Mutations in an antibody Fv directed at a DUF424 domain-containing protein

A glycine at the start of a short loop, with no side chain to shield its backbone, is the most distinctive residue of this site. It belongs to the target, a DUF424 domain-containing protein from the DPANN group, and the binder is an antibody Fv. Nothing here has been measured: all structures and outcomes are computed predictions.

Target sequence: MELAIKIHSSYRNVVALADLDLVGKKFEQDKRQLDIRENFYQEKTITQEEAIQLLQQQADQDSTFNIVGPKAIETAKQAGVISEANTCTVDNIPFALKLA

Starting design: VH: EVQLQESGPSLVKPSQTLSLTCSVTGDSRTIGFASWIRKFPGNKLEYMGYISSDGSTYYHPSLKSRISITRDTSKNQYYLQLNSVTTEDTATYYCASGNGAVWGAGTTVTVSS VL: DIVLTQSPATLSVTPGDSVSLSCRASQSISNLLHWYQQKSHESPRLLIKYTNQLESGIPSRFSGSGSGTDFTLSINSVETEDFGMYFCQQRLKLPFTFGGGTKLEIK

Computed backbone of the complex, before any changes:
């Protein structure tokens, strides 16, 4: 299990996915902050293959995505739900927010 | 409900650019991302690439130097452009929803002198 | 690219027969496989998602099984409307490649 995931139910779901080893950590660069809180990113842990299916199914439901970490970002790219153009970094930690 | 329909020329000369349009009717939010897929003579299917709702693209590595996928959200249209075509690009071209649940009817393009 | 090999290339049957179509992947793809049907002069039709999830509107005589590298589409009691091409597609990683197809034809 390399990833943490939490799906926040609302009008449009928010899928929070993070590298498991980054959960609980903070990163700062140029007054920007990436705070990878357990209560936002981790309801359960999953494998990369499990994450790919869940991401694709959530994309079918017009969900939004909050993806943090190199493993999570690669997983989401492989799933086809984000691309390189969607990604940014804070302190060399890649992340992506995909809003509808 | 959503429907997809491809349109464009049926005949293109070698070295020219193939341009196709995918028109969406119904709730375009339900297609996720729009894929272009082609079927060669002999029933071989090839996943060419996609464009997502936020404009991000993916292209098959073998096509990356000559393919472009774009969109016009105000018209609910997606576009495929394939440059420098050869007879090997003769195929039926489809647009499809990201999950593969909805496909257009397909358009057959012949590349010939 | 992940290669999918479908067998047999052609399967001749009589309506009422039950059949199985094979799809084999060049590497493990977990359960990330879709099945499509394509009849003459039609576009592909999604039958099964993620190995065994029947798409809405698809008859229950269709089912899927397998995991890893070996996958099967089963049709219980083939009907005349089922004849045509069947393709598998892997969804593990881009490009989402397709198998070469199996033609299901009337004997």

Numbering runs sequentially along each chain and follows no antibody scheme. In the starting model, heavy-chain Y50 lies against the glycine, target G80, and hydrogen-bonds to the backbone there and at I82. Other heavy-chain residues reach target D60, S83 and N86. The light chain covers the target's helical face from E49 to Q57 and also meets Q78. Each step is made on the running best and compared with it.

Step 1. Heavy-chain S28->P and light-chain K93->N together make predicted binding much weaker. S28, in CDR-H1, has no stable contact with the target, whereas K93, in CDR-L3, rests against target Q78. The mutant cannot be placed reliably on the target, so its contacts are unknown. Proline may distort its loop, or asparagine may be a poor substitute for the long lysine. The starting design is retained.

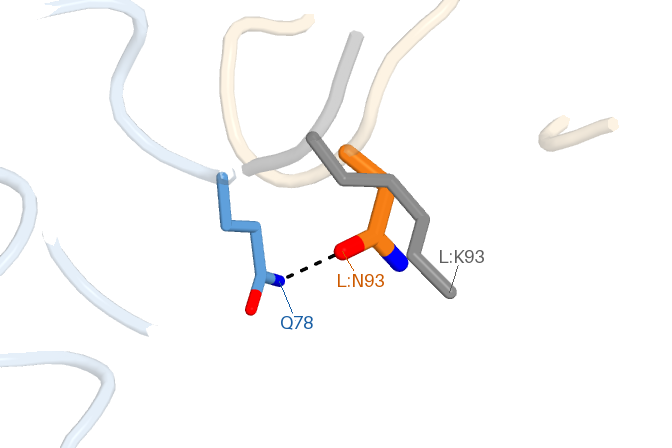
Light-chain K93->N beside target Q78, with the old side chain in gray, the new one in orange and target residues in blue, as in all close-ups. The close-ups each come from a single predicted structure, whose polar contacts are dashed; the description keeps to bonds found in a majority of the models.

Step 2. Heavy-chain S52->D, in CDR-H2, is predicted to stabilize the complex. The serine only grazes K98, on a target strand, while the aspartate forms a salt bridge with it. Light-chain L94 also gains a backbone-to-backbone hydrogen bond with target Q78. Fuller engagement of the lysine is the likely benefit, and this design becomes the running best.

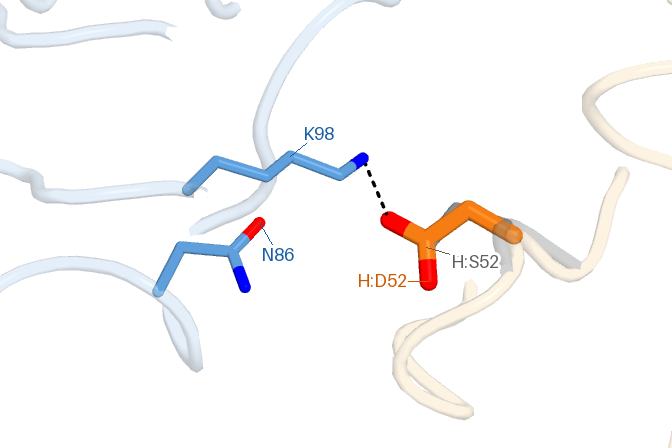
Heavy-chain S52->D with target N86 and K98.

Step 3. With heavy-chain D52->L, predicted binding is essentially unchanged. The salt bridge disappears, but leucine settles against target I82 and K98, and neighboring heavy-chain S53 gains a hydrogen bond to K98. These contacts appear to compensate, which suggests that the lysine can be engaged without a charge pair. The running best keeps D52.

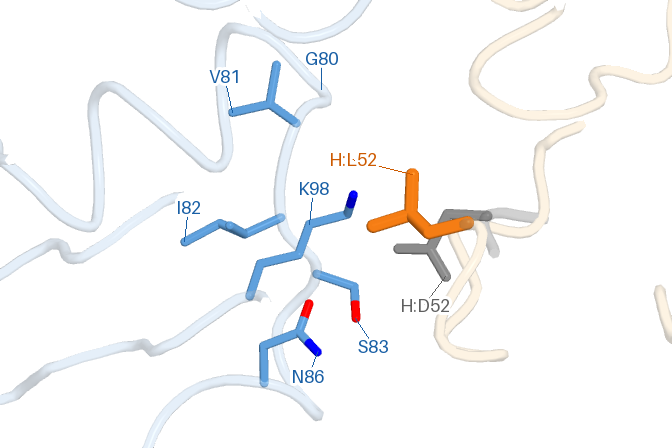
Heavy-chain D52->L with target G80, V81, I82, S83, N86 and K98.

Step 4. The modelled interaction gets stronger with heavy-chain G32->K and light-chain N31->T. The CDR-H1 glycine makes no lasting contact, whereas lysine reaches D62 in a target loop, lying against it and forming a salt bridge. In CDR-L1, threonine gives up the asparagine's hydrogen bond to target Q53 and only brushes that residue. The new charge pair is the more plausible source of the gain, although the mutations are not tested separately. Both enter the running best.

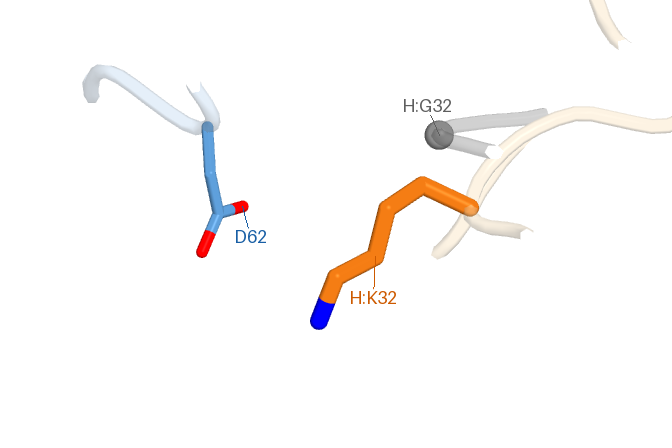
Heavy-chain G32->K with target D62.

Step 5. Combining heavy-chain Y50->I and D54->T with light-chain Y50->S is expected to reduce affinity sharply. In the running best, heavy-chain Y50 covers target G80 and bonds to its backbone, and D54 hydrogen-bonds to target N86. Light-chain Y50, in CDR-L2, lies across target Q53 and Q57 and bonds to Q56. The mutant has no dependable modelled position. Removing a large aromatic side chain from each chain could explain this, but the cost cannot be divided among the mutations, and none is kept.

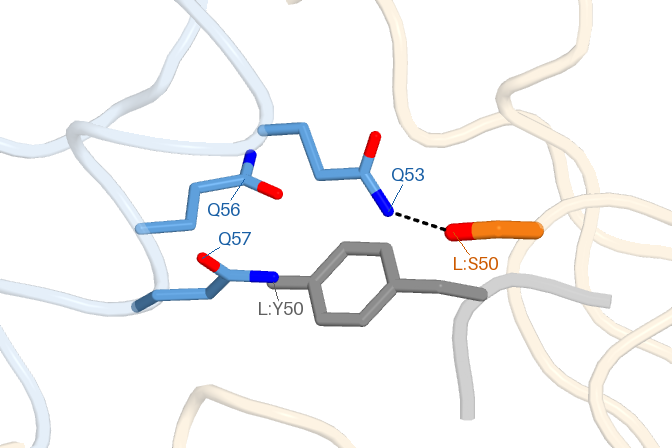
Light-chain Y50->S with target Q53, Q56 and Q57.

Step 6. Reverting heavy-chain K32->G and D52->S is predicted to destabilize the complex greatly. Both salt bridges vanish: G32 merely skims target A59, and S52 holds target K98 by a hydrogen bond. Heavy-chain D54 now touches K98, but the bonds from heavy-chain S56 to target S83 and from light-chain L94 to target Q78 are lost. This variant differs from the start only by light-chain T31, so that threonine alone cannot sustain the earlier gains. K32 and D52 stay.

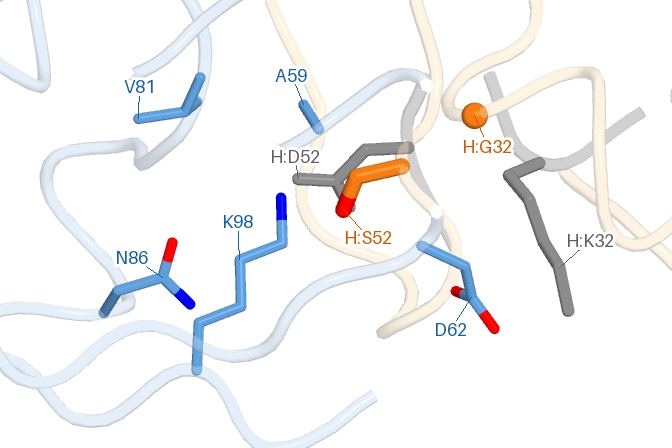
Heavy-chain D52->S and K32->G with target A59, D62, V81, N86 and K98.

Step 7. Predicted binding is much weaker after light-chain Q53->E and K93->N. The CDR-L2 glutamate, like the glutamine it replaces, makes only slight contact with target Q53 and Q57, and N93 still rests on target Q78. The contacts therefore do not explain the result. Both mutations make the light chain more negative, which may be unfavorable near a helix bearing target E49 and D60. The running best stands.

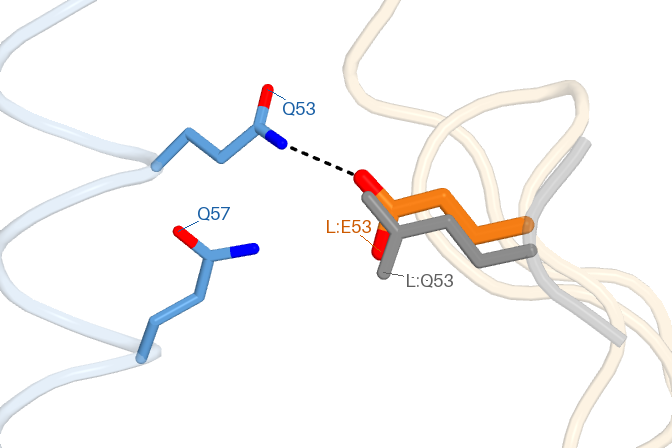
Light-chain Q53->E with target Q53 and Q57.

Step 8. Heavy-chain F33->R and G98->M, together with light-chain R91->K, are expected to enhance affinity. In CDR-H1, the phenylalanine only grazes target G80 and K98, while arginine hydrogen-bonds to the G80 backbone, at the price of a positive charge near K98. In CDR-H3, methionine adds a light touch on G80 where glycine has no steady contact. In CDR-L3, K91 preserves the backbone hydrogen bond to target Q56 and also lies against that residue.

Bonds from heavy-chain S53 to the target A100 backbone and from heavy-chain S56 to target N86 are lost. Closer engagement of the exposed glycine may outweigh these losses, though no single mutation can be credited. All three are carried forward.

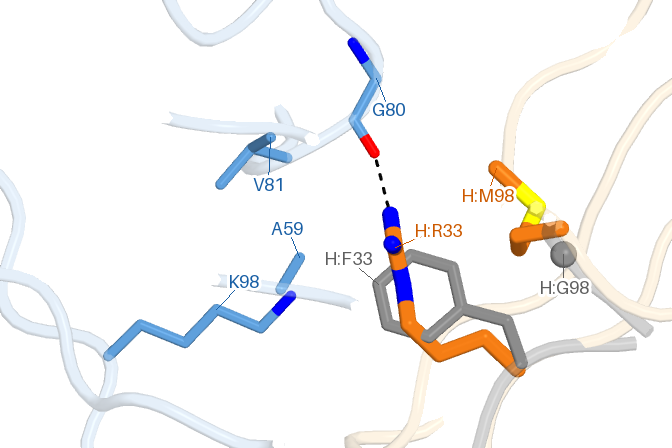
Heavy-chain F33->R and G98->M with target A59, G80, V81 and K98.

Step 9. The modelled interaction gets weaker with heavy-chain R33->V and light-chain L92->T. Valine is short and has no side-chain donor, so the bond to target G80 goes and no stable contact replaces it. Position 92, in CDR-L3, remains marginal, shifting from target E49, I52 and Q78 to I52, Q78 and A79. Heavy-chain S53 regains its bond to target A100, and the like-charge pairings with target K98 and R12 are relieved, yet this is not enough. The pattern suggests that R33 is useful, although T92 may share the cost. Neither mutation is kept.

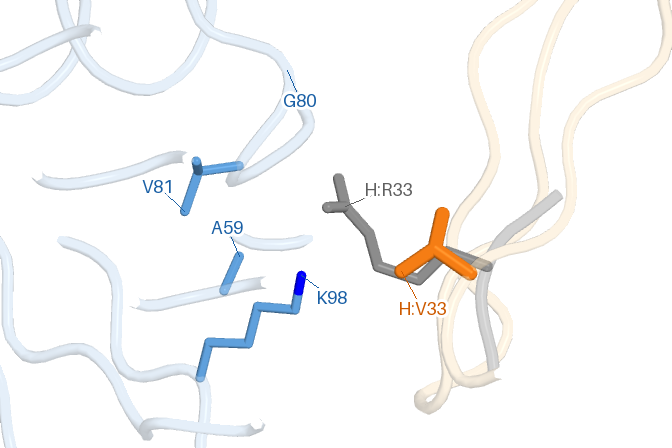
Heavy-chain R33->V with target A59, G80, V81 and K98.

Step 10. Light-chain Y50->P alone is predicted to destabilize the complex. Tyrosine spans target Q53 and Q57 and hydrogen-bonds to Q56, whereas proline just reaches Q53. Light-chain K91 also loses its close fit against Q56, while light-chain L92 gains contact with target I52. This glutamine-rich face seems to favor a broad ring with a polar tip, though proline may also alter the loop. The tyrosine is retained.

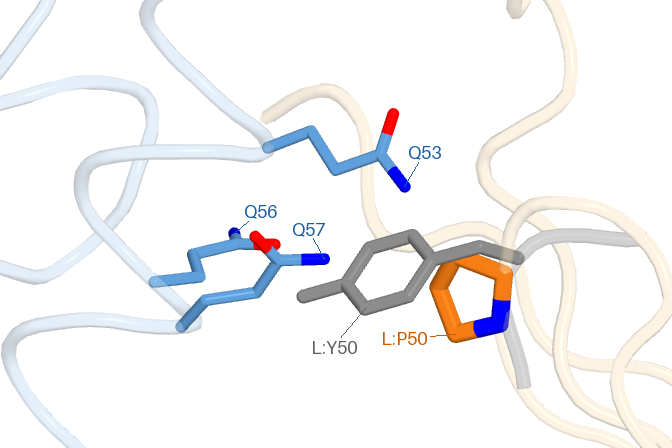
Light-chain Y50->P with target Q53, Q56 and Q57.

Step 11. Restoring arginine by light-chain K91->R leaves expected affinity about the same. The backbone hydrogen bond to target Q56 persists, and only the additional close contact with Q56 is lost. Either long, basic side chain appears to serve, which points to the heavy-chain pair as the likelier source of the gain in step 8. The running best keeps K91.

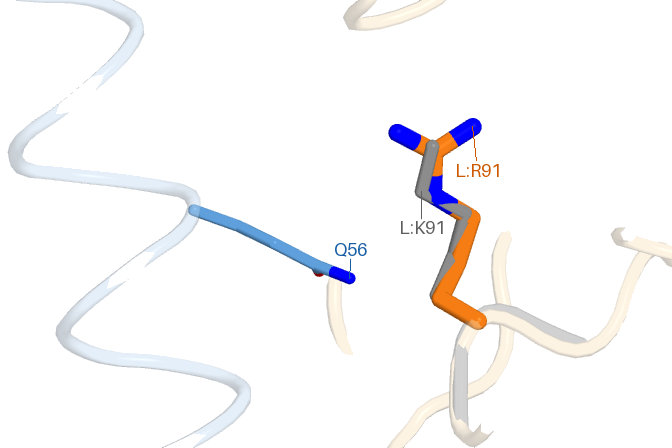
Light-chain K91->R with target Q56.

Step 12. Heavy-chain N99->S with light-chain K93->N and F96->W makes predicted binding far weaker. The shorter S99, in CDR-H3, and N93 retain only slight contact with target D60 and Q78, respectively. In CDR-L3, tryptophan sits against target G80, whereas phenylalanine sits against A79. Light-chain L94 loses both its backbone bond to Q78 and its contact with G80, and light-chain K91 loosens from target Q56. Light-chain T31 gains a bond to target Q53.

The larger ring may displace CDR-L3. However, K93->N is also present in the large losses of steps 1 and 7 and is never tested alone. All three mutations are discarded.

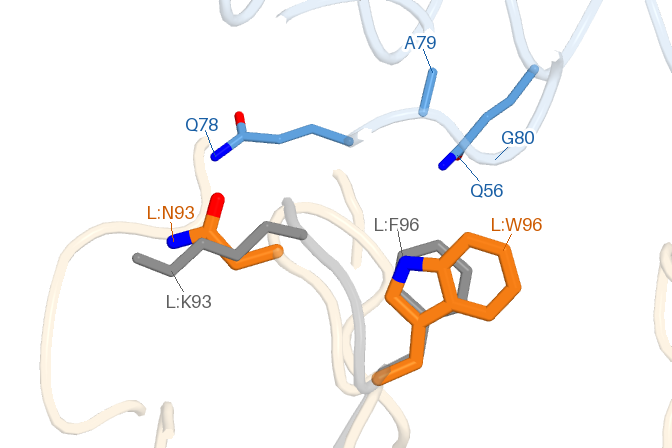
Light-chain F96->W and K93->N with target Q56, Q78, A79 and G80.

Step 13. A large drop in affinity is expected from heavy-chain R33->L combined with light-chain Y50->P and Q53->A. Leucine only skims target G80 and cannot bond to its backbone. Proline again gives up target Q56 and Q57, light-chain K91 loosens from Q56, and alanine loses the faint contacts of light-chain Q53. The predicted loss exceeds that from proline alone, consistent with a role for R33, although A53 may contribute. The running best is unchanged.

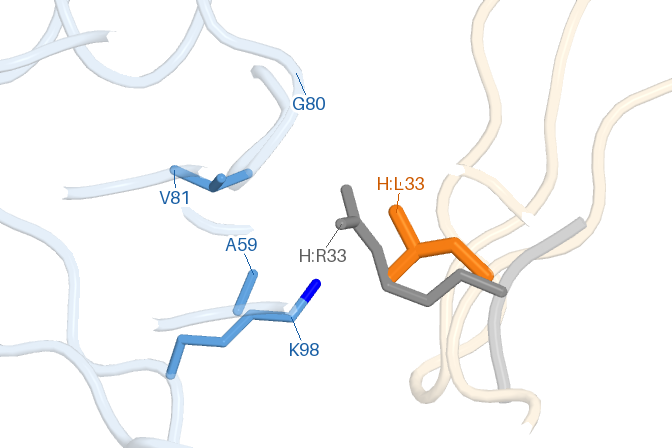
Heavy-chain R33->L with target A59, G80, V81 and K98.

Step 14. With heavy-chain Y50->K and N99->R and light-chain K91->R, the modelled interaction gets much weaker. K50 still lies against target G80 and bonds to its backbone, R99 still meets target D60, and R91 keeps the backbone bond to target Q56. The main change is at heavy-chain R33, which gives up its G80 bond to lie against target A59 and form a salt bridge with D60.

Since K91->R is neutral alone, the heavy-chain mutations are the likelier cause. Their added positive charge may crowd R33, but the contacts only partly explain so large a loss. None is adopted.

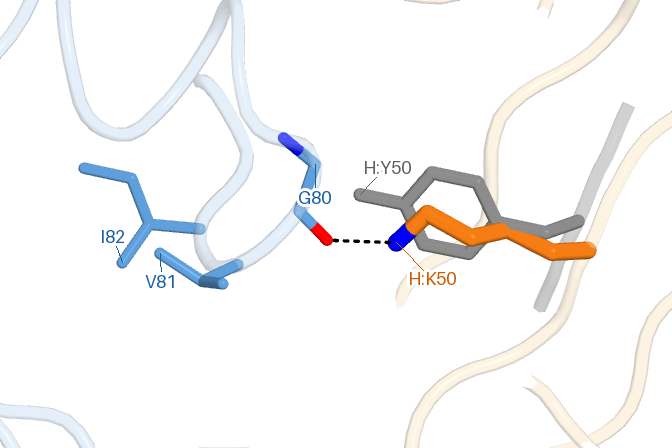
Heavy-chain Y50->K with target G80, V81 and I82.

Step 15. Light-chain L32->T and L94->H are predicted to destabilize the complex severely. L32, in CDR-L1, nestles among target E49, I52 and Q53, while L94 covers target G80 and bonds backbone to backbone with Q78. The mutant yields no trustworthy arrangement on the target. More polar side chains probably suit these snug contacts poorly, though either mutation could dominate. Both leucines remain.

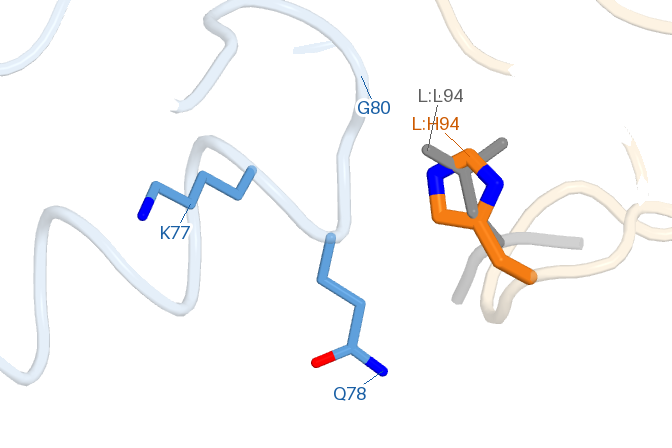
Light-chain L94->H with target K77, Q78 and G80.

Step 16. Predicted binding is weaker with heavy-chain D52->T and light-chain Y50->F. Threonine loses the salt bridge and only grazes target K98. Phenylalanine still covers target Q53 and Q57 but lacks the hydroxyl to bond to Q56, and light-chain L94 loses its bond to target Q78. Several heavy-chain gains fail to compensate: R33 pairs with target D60, S56 bonds to target N86, and M98 closes on target G80.

Unlike leucine in step 3, threonine offers little in place of the salt bridge, but the missing hydroxyl may matter too. Neither mutation is kept.

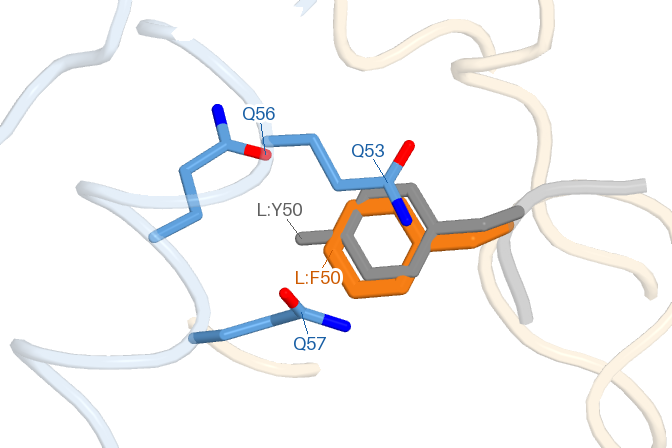
Light-chain Y50->F with target Q53, Q56 and Q57.

The best design overall is that of step 8. It carries heavy-chain G32->K, F33->R, S52->D and G98->M and light-chain N31->T and R91->K. Its predicted binding is far stronger than that of the starting design, and its interface is modelled with confidence.

Final design: VH: EVQLQESGPSLVKPSQTLSLTCSVTGDSRTIKRASWIRKFPGNKLEYMGYIDSDGSTYYHPSLKSRISITRDTSKNQYYLQLNSVTTEDTATYYCASMNGAVWGAGTTVTVSS VL: DIVLTQSPATLSVTPGDSVSLSCRASQSISTLLHWYQQKSHESPRLLIKYTNQLESGIPSRFSGSGSGTDFTLSINSVETEDFGMYFCQQKLKLPFTFGGGTKLEIK

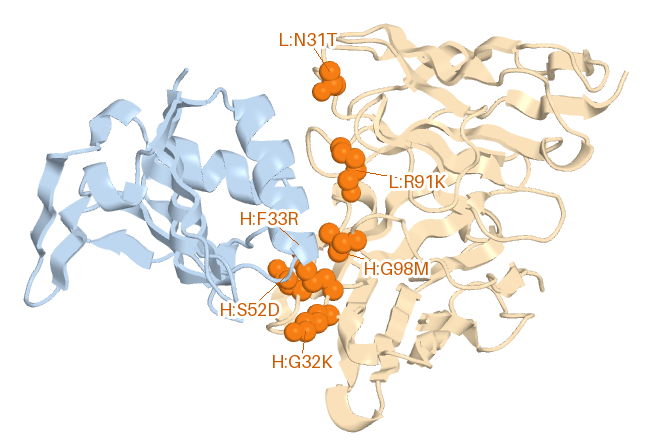
The whole final complex, with the target in pale blue, the binder in pale orange and side chains that differ from the start as orange spheres.

The predictions favor a binder that covers target G80 and offers hydrogen-bond donors to its backbone, here heavy-chain Y50 and R33, with light-chain L94 and F96 against G80 and A79. On the flanks, they favor a long basic side chain at heavy-chain 32 for target D62, and aspartate at heavy-chain 52 for target K98, where leucine does about as well. Heavy-chain D54 and S56 supply polar partners for target N86 and S83. The target's helical face is best served by light-chain Y50 across the glutamines, light-chain L32 against I52, and lysine or arginine at light-chain 91.

The predictions disfavor proline at light-chain 50. Other warnings come from combined mutations and are less certain: avoid short or nonpolar replacements for heavy-chain R33, extra positive charge at heavy-chain 50 and 99, asparagine at light-chain 93, tryptophan at light-chain 96, and polar replacements for light-chain L32 and L94.